Our target is a bacterial CheW-like domain-containing protein, and the chain shown may be just one domain of it.

Target sequence: MKMLFNKIYLLLKFDDRYLLLPQSDIELVETTSAFSRYELEEVMTFNLNKDLLIQPNSKKSNYIVLFKVELIALLCEEVENIKCEEIDVQELSSVMKLSKSPVTHLAIYKDQIACVSNSKALVKYLLEL

We start from this 65-residue minibinder: NFFFELFKKFLLKALDEFQKILKKLEKKKGRKLSKEEIFEGFEKYFKEEYKEYKKAIKKLKKKLN

Predicted complex (target, then binder):
């Protein structure tokens, strides 16, 4: 029996890192300029470097990706939709899970290895829970 | 806690280094590695890097005594 997977992922690019998130975790994707019109001051925005560490906002942040679960958003340079058929996903081995990162899986997309996370793991990580 | 901060980025640093190794290996072989070869190779690479990381931390702790 084939296990059900997320049908669509968002591929976020920031600081030379690619991160895949299930589209189902995402409330909206907007440009930073369009998002400023929403006047949602209570949204916590985070900018991550290539090691997924929090850094000051970058001039390259063109997009805001808002999570459904919390009023938390990621800033990124680029975002695109990727169908699950375009990637191969594998859960981290037990030793890799000791890394304390929000990464839950590895994926292969167009001959590159990308990191996969989700809003639950990222919220826990960003809020230090 | 100092060690936990260093460890947060360990997976991503290991991944970056492995991808460099992977590109060199594919050039030498003249072919792309399969998905299974890549995932298995990274797991083996990561285990060795983590083992060396633990040895280094243990040596530093002894010197601080």
């Amino acid at each position: 029996m084939k296990m059900l997977f997320n049908k669509i992922y968002l591929l976020l690019k920031f600081d030379d890192r690619y991160l895949l998130l299930p589209q189902s975790d995402i409330e909206l994707v907007e440009t930073t300029s369009a998002f400023s019109r929403y006047e949602l001051e209570e949204v916590m925005t985070f900018n991550l470097n290539k090691d997924l560490l929090i850094q000051p906002n970058s001039k390259k942040s063109n997009y805001i990706v808002l999570f459904k679960v919390e009023l938390i958003a990621l800033l990124c340079e680029e975002v695109e939709n990727i169908k699950c058929e375009e990637i191969d996903v594998q859960e981290l081995s037990s030793v890799m899970k000791l890394s304390k990162s929000p990464v839950t899986h590895l994926a292969i997309y167009k001959d590159q290895i990308a990191c996969v996370s989700n809003s639950k793991a990222l919220v826990k990580y960003l809020l230090e829970l | 806690n100092f060690f936990f901060e260093l460890f947060k980025k360990f997976l991503l640093k290991a991944l970056d280094e492995f991808q460099k190794i992977l590109k060199k290996l594919e050039k030498k072989k003249g072919r792309k590695l399969s998905k299974e070869e890549i995932f298995e190779g990274f797991e083996k690479y990561f285990k060795e890097e983590y083992k060396e990381y633990k040895k280094a931390i243990k040596k530093l702790k002894k010197k601080l005594n």

The site has a hydrophobic middle, where the target's helical V95 and M96 and loop residue L98 join strand residues L106, I108 and I113. Around it lie the target's charged R17, K50, D51 and D88. The binder lays two helices across this surface. Every structure and outcome here is computed, and none is measured.

We begin with L12S, E43D and N65S. On the binder's first helix, L12 rests against target R17, D51 and L52. On its second, E43 lies against target S93 and M96, while the binder's terminal N65 has no regular partner. Computed binding goes down sharply, and we keep the starting design. The variant cannot be placed reliably, so we can only infer that the shorter side chains cover too little surface.

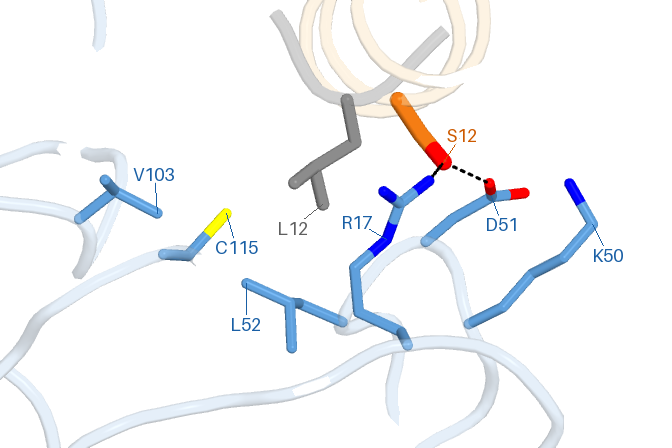
L12S near target R17, D51 and L52, with the old side chain gray, the new one orange and the target's residues blue. These views use one predicted model apiece and draw its polar contacts as dashes; the text goes by what most predictions agree on, which may be fewer bonds.

Next come F18Y, I38R and Y50D. Binder F18 touches target I113, I38 touches target I108 and I113, and Y50 covers target V95 and L98. This variant comes out far behind in the prediction, with no dependable binding arrangement. Putting charges against hydrophobic patches is a likely cause.

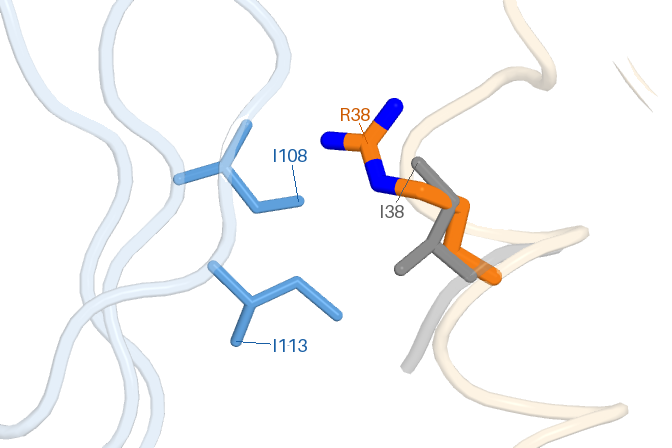
I38R beside target I108 and I113, with the variant laid onto the earlier design's pose.

Now consider L12I, K13Q and K47Y. Binder L12 sits by target R17, D51 and L52, K13 forms a salt bridge with target D51 close to target K50, and K47 leans on target V95. Predicted binding is essentially unchanged, and the edits are not kept. I12 still meets target D51 and L52, Y47 meets target V95, and Q13 only grazes target D51. Losing the lysine's attraction may be offset by losing its repulsion from target K50.

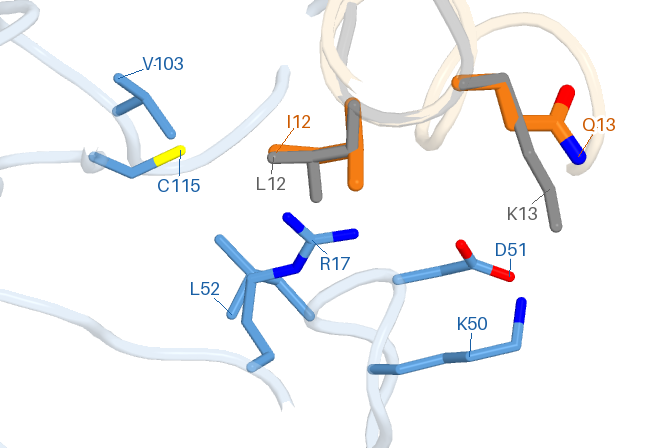
L12I and K13Q with target R17, K50, D51 and L52.

L11M, L15F and Y50R all face hydrophobic surface. Binder L11 contacts target L92, M96 and V103, L15 contacts target I113, and Y50 contacts target V95 and L98. Predicted affinity is much lower, and no trustworthy complex emerges. Crowding by F15 or the charge of R50 could be responsible.

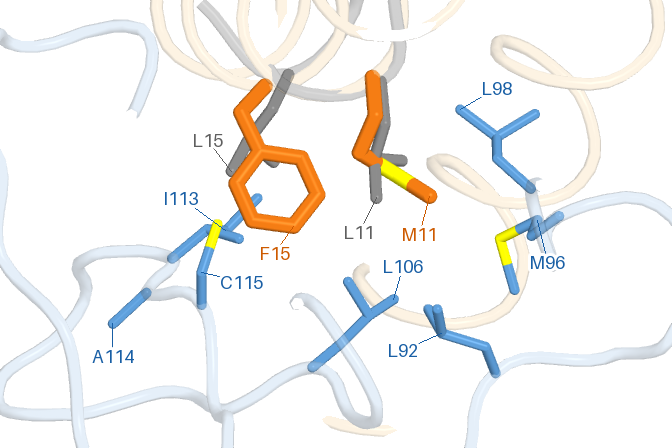
L11M and L15F among target L92, M96, L106 and I113.

Take L12G, Q19S and E43N. Binder L12 again starts against target R17, D51 and L52, Q19 hydrogen-bonds to the backbone of target I113, and E43 touches target S93 and M96. The combination is predicted to be very harmful, leaving the binder's position uncertain. Glycine removes a side chain and tends to weaken helices, and serine may be too short to reach that backbone.

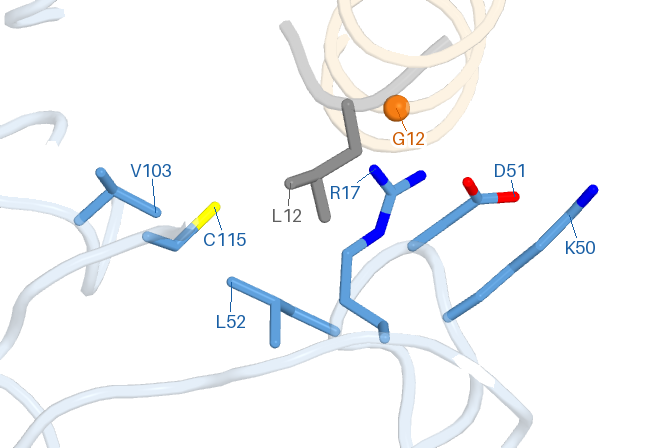
L12G facing target R17, D51 and L52.

In K8E, F39M and E43K, we replace the binder's partner for target L53, its ring over target Q90, L106 and I108, and its contact with target S93 and M96. Computed binding goes down a long way. E8 hydrogen-bonds to target S101 and M39 keeps the ring's neighbours, but K43 only brushes target Q90 and M96. Poorer packing along the second helix may outweigh the new bond.

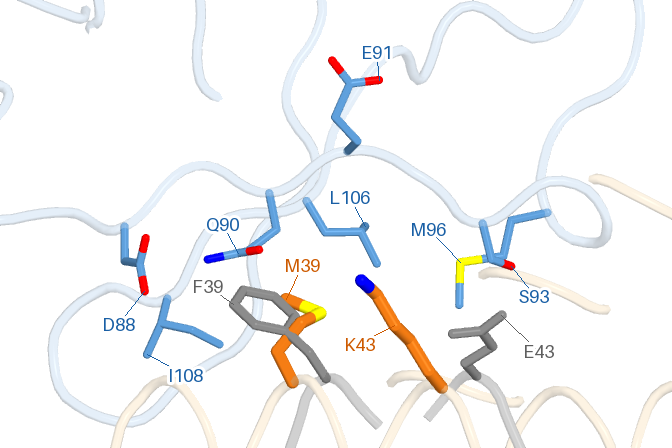
F39M and E43K with target Q90, S93, M96, L106 and I108.

Still on the starting design, we make F7L, F18S and K35A. Binder F7 covers target L98 and S99, F18 touches target I113, and K35 pairs with target D88. Predicted binding is reduced. L7 retains only target L98, S18 has no lasting contact, and A35 touches target D88 without a salt bridge. These losses probably add up.

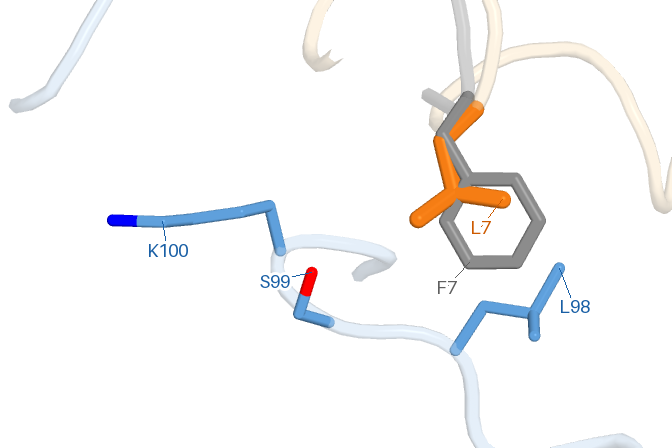
F7L beside target L98, S99 and K100.

F7L appears again with K8Q and K13L. Binder F7 starts on target L98 and S99, K8 on target L53, and K13 near target K50 and D51. This variant comes out ahead in the prediction and becomes the best design so far, with all three edits carried forward. Q8 keeps target L53 and adds hydrogen bonds to target S101 and the backbone of target D51. L7 stays on target L98, while L13 leaves the interface. The new bonds and relief of repulsion from target K50 are plausible reasons, though neither is isolated.

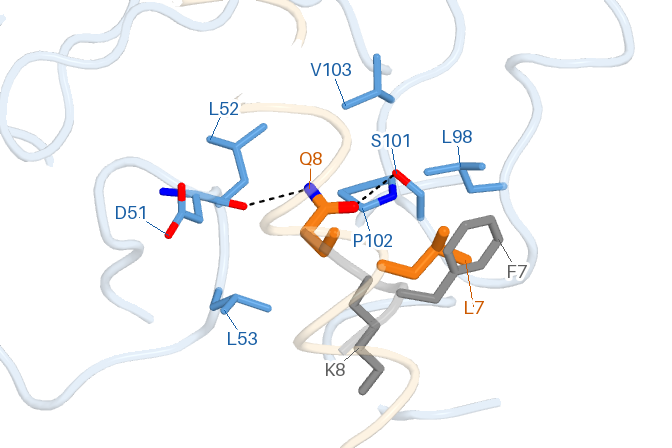
K8Q and F7L with target D51, L53, L98 and S101.

On that design we try E5L, K9E and K23R. Binder E5 touches target L53, K9 touches target D51 and L53, and K23 just reaches target Q112. Predicted affinity is lower. R23 gains a hydrogen bond to the backbone of target D111, but L5 scarcely meets target L53, and E9 puts a negative charge beside target D51. That repulsion is a likely contributor.

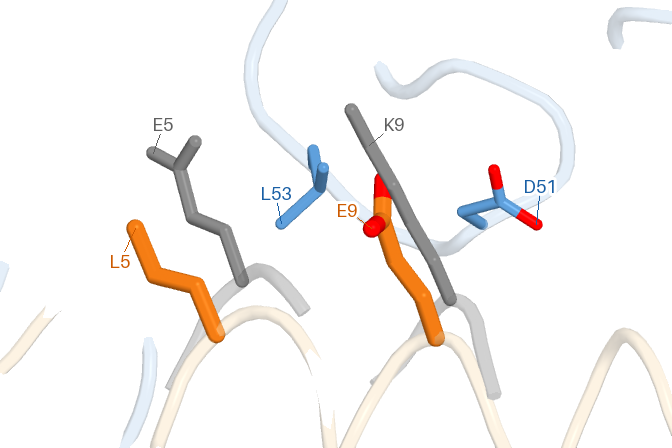
K9E and E5L near target D51 and L53.

What about F4L, L11A and F46H? Binder F4 lies on target K100, S101 and Y125, L11 on target L98 and V103, and F46 on target V95 and M96. The set is predicted to be harmless, but offers no gain and is left behind. L4 keeps only target K100, and A11 skims target M96. H46 preserves the old contacts and hydrogen-bonds to target S93, perhaps compensating for the smaller side chains.

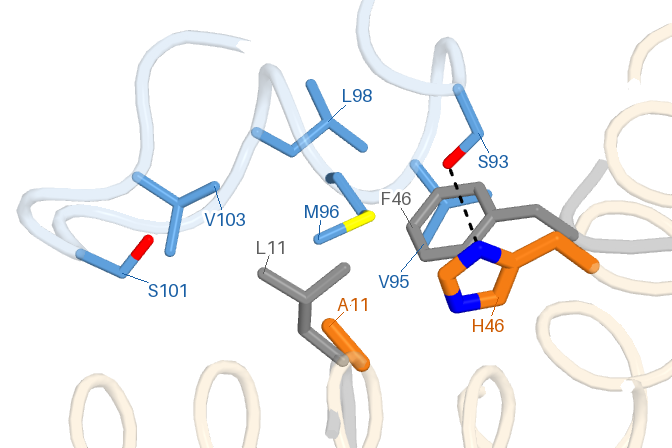
F46H and L11A among target S93, V95, M96 and V103.

We turn to F4I, L12H and K35I. Binder F4 meets target K100, S101 and Y125, L12 meets target R17 and D51, and K35 bridges to target D88. Computed binding goes down. H12 hydrogen-bonds to the backbone of target D51, yet I4 holds only target K100, and I35 touches target D88 and I108 with no charge pairing. A polar ring may suit position 12 less well than leucine, but the contacts do not settle the cause.

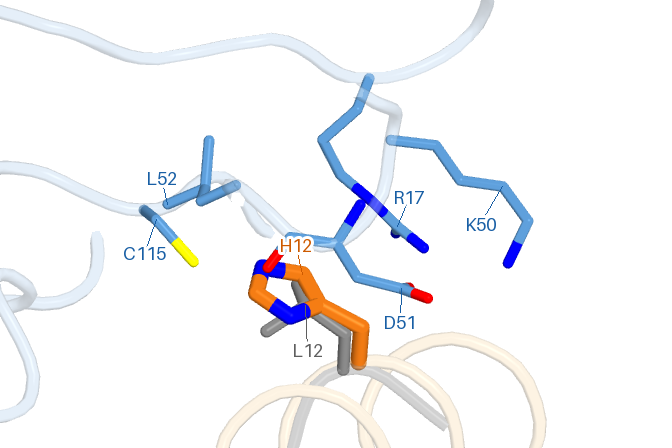
L12H with target R17, D51 and L52.

Q8N, Q19V and I38V each shorten a side chain. Binder Q8 bonds to target D51 and S101, Q19 bonds to target I113, and I38 spans target I108 and I113. Predicted binding is greatly reduced. N8 keeps only the bond to target S101, V19 touches target I113 without bonding, and V38 reaches only target I108. Reach seems to matter, especially for hydrogen bonds to the target's backbone.

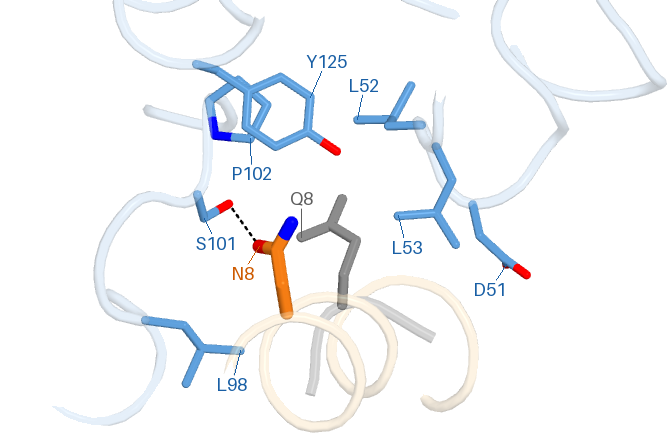
Q8N near target D51, L53 and S101.

L7M, I38L and F46L exchange one hydrophobic shape for another. Binder L7 touches target L98, I38 touches target I108 and I113, and F46 touches target V95 and M96. The variant comes out behind in the prediction. M7 and L46 keep their partners, but L38 loses target I113. Hydrophobicity alone is apparently not enough, and isoleucine's branching or the flat ring may fit better.

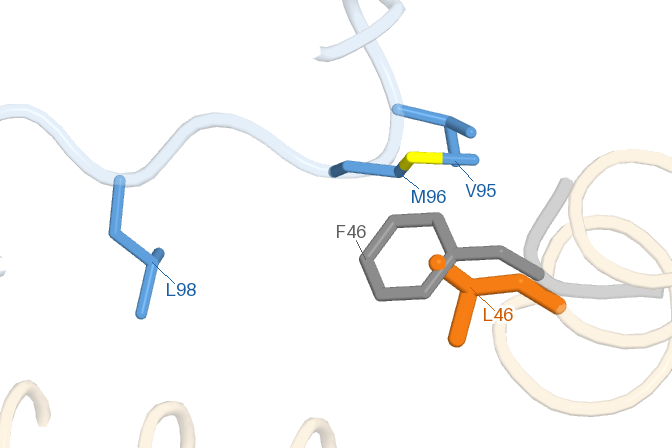
F46L against target V95, M96 and L98.

Now we have L7I, K35R and F39M. Binder L7 rests on target L98, K35 pairs with target D88, and F39 covers target D88, Q90, L106 and I108. Together the edits are predicted to be harmful. I7 keeps its contact and R35 keeps the salt bridge, whereas M39 reaches only target Q90 and L106. The loss of the broad ring is a reasonable suspect.

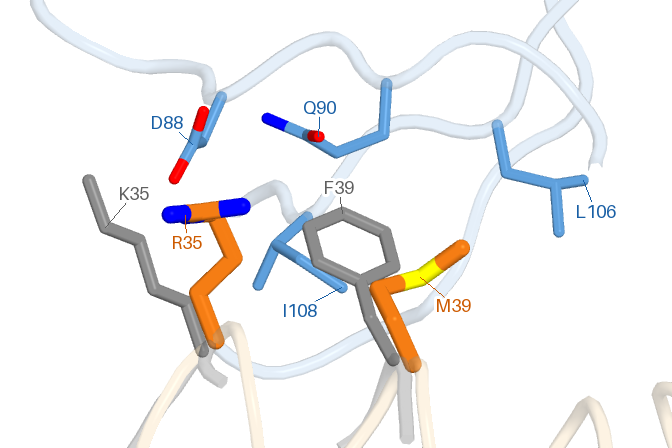
F39M and K35R with target D88, Q90, L106 and I108.

Another variant combines K32Q, F39N and E43I. In the binder's loop, K32 forms a salt bridge with target D111. Binder F39 covers the patch around target L106 and I108, and E43 meets target S93 and M96. Predicted affinity is far lower, with no reliable placement to inspect. Removing a charge pair and putting a small amide over hydrophobic surface could both contribute.

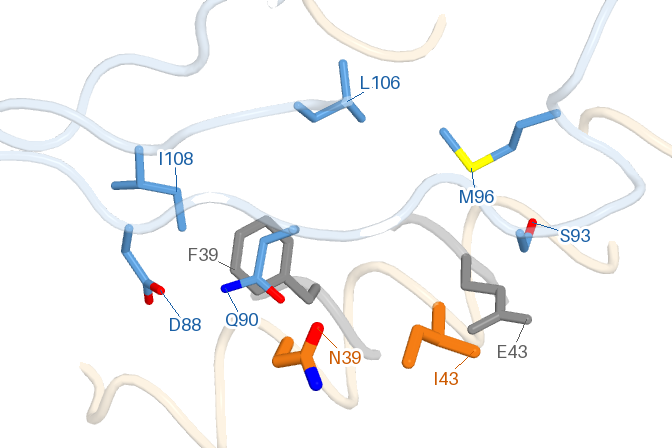
F39N and E43I near target S93, M96, L106 and I108.

We move on to F4I, L7M and F46Q. Binder F4 lies against target K100, S101 and Y125, L7 against target L98, and F46 against target V95 and M96. Computed binding goes down steeply. M7 still meets target L98, but I4 keeps only target K100, and Q46 only target M96. Giving up two rings probably leaves both patches poorly covered, and a flexible, polar glutamine may be a poor match for target V95.

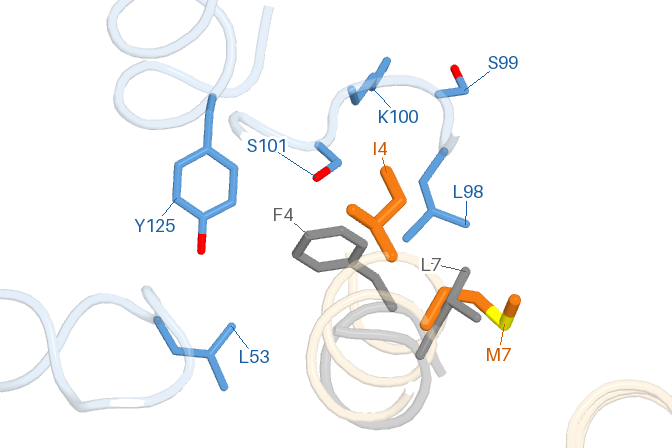
F4I and L7M with target L98, K100, S101 and Y125.

Consider L7F, L11F and F46Y. Binder L7 contacts target L98, L11 contacts target L98 and V103, and F46 contacts target V95 and M96. Predicted binding is improved, making this the best design so far, and we keep all three edits. The restored F7 stays on target L98, F11 now lies against target M96, and Y46 retains target V95 and M96. Binder F4 also gains target L98, and binder Y50 gains target V95. Larger aromatic side chains may together cover this patch more fully.

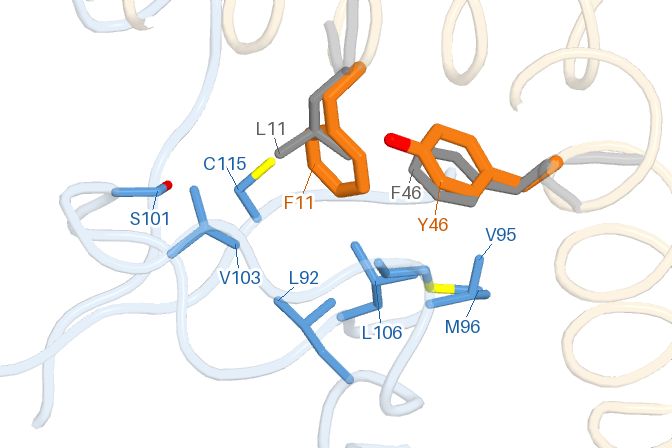
L11F and F46Y among target V95, M96, V103 and L106.

From there we make E26N, S34T and K35S. Binder E26, on the first helix, and S34, in the loop, have no regular target partner, while K35 forms a salt bridge with target D88. Predicted binding is about unchanged, and these edits are not kept. N26 and T34 stay off the interface. S35 hydrogen-bonds to target D88 and touches target I108, which may make up for the lost charge pair.

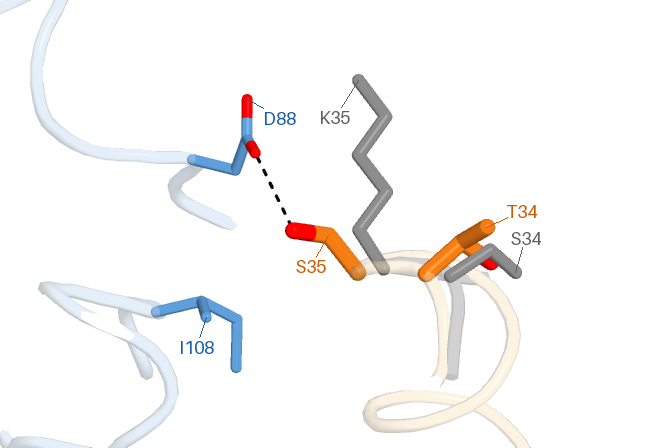
K35S and S34T with target D88 and I108.

The overall best design is therefore the one reached with L7F, L11F and F46Y, and it comes out far ahead of the start in the prediction. Because position 7 returns to phenylalanine, its net edits are K8Q, L11F, K13L and F46Y.

Final sequence: NFFFELFQKFFLLALDEFQKILKKLEKKKGRKLSKEEIFEGFEKYYKEEYKEYKKAIKKLKKKLN

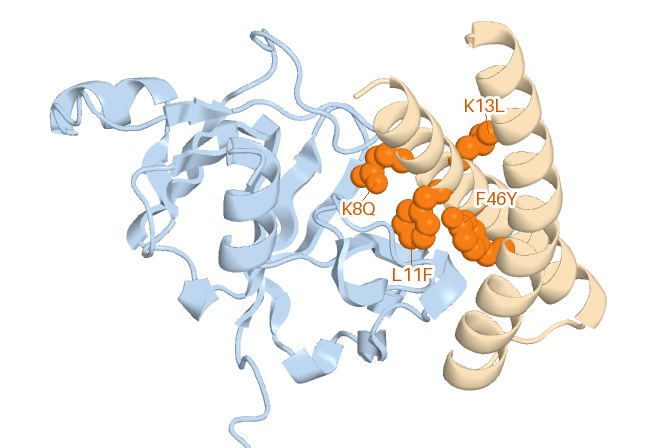
The whole final complex, with the target pale blue, the binder pale orange and the side chains that differ from the start as orange spheres.

So what does this target want from a binder? The predictions favor broad aromatic cover of its hydrophobic middle: rings at binder positions 7, 11, 42, 46 and 50 around target V95, M96 and L98, and phenylalanine at 39 over target L106 and I108. Binder F4 extends that cover to target Y125, while binder L15, F18 and I38 gather around target I113. Leucine or isoleucine suits binder position 12.

At the rim, the predictions favor glutamines at binder positions 8 and 19, long enough to hydrogen-bond to the backbone of target D51 and I113. They also favor keeping binder E43 against target S93 and M96, and giving target D88 a salt bridge or hydrogen bond from binder position 35. Binder position 13 needs no positive charge.

The predictions disfavor charges at binder positions 38 and 50, an acid at 9 beside target D51, very small residues at 12, shorter side chains at 8 and 19, and loss of the ring at 39 or 46. Since the edits always come in groups, each of these preferences remains an inference.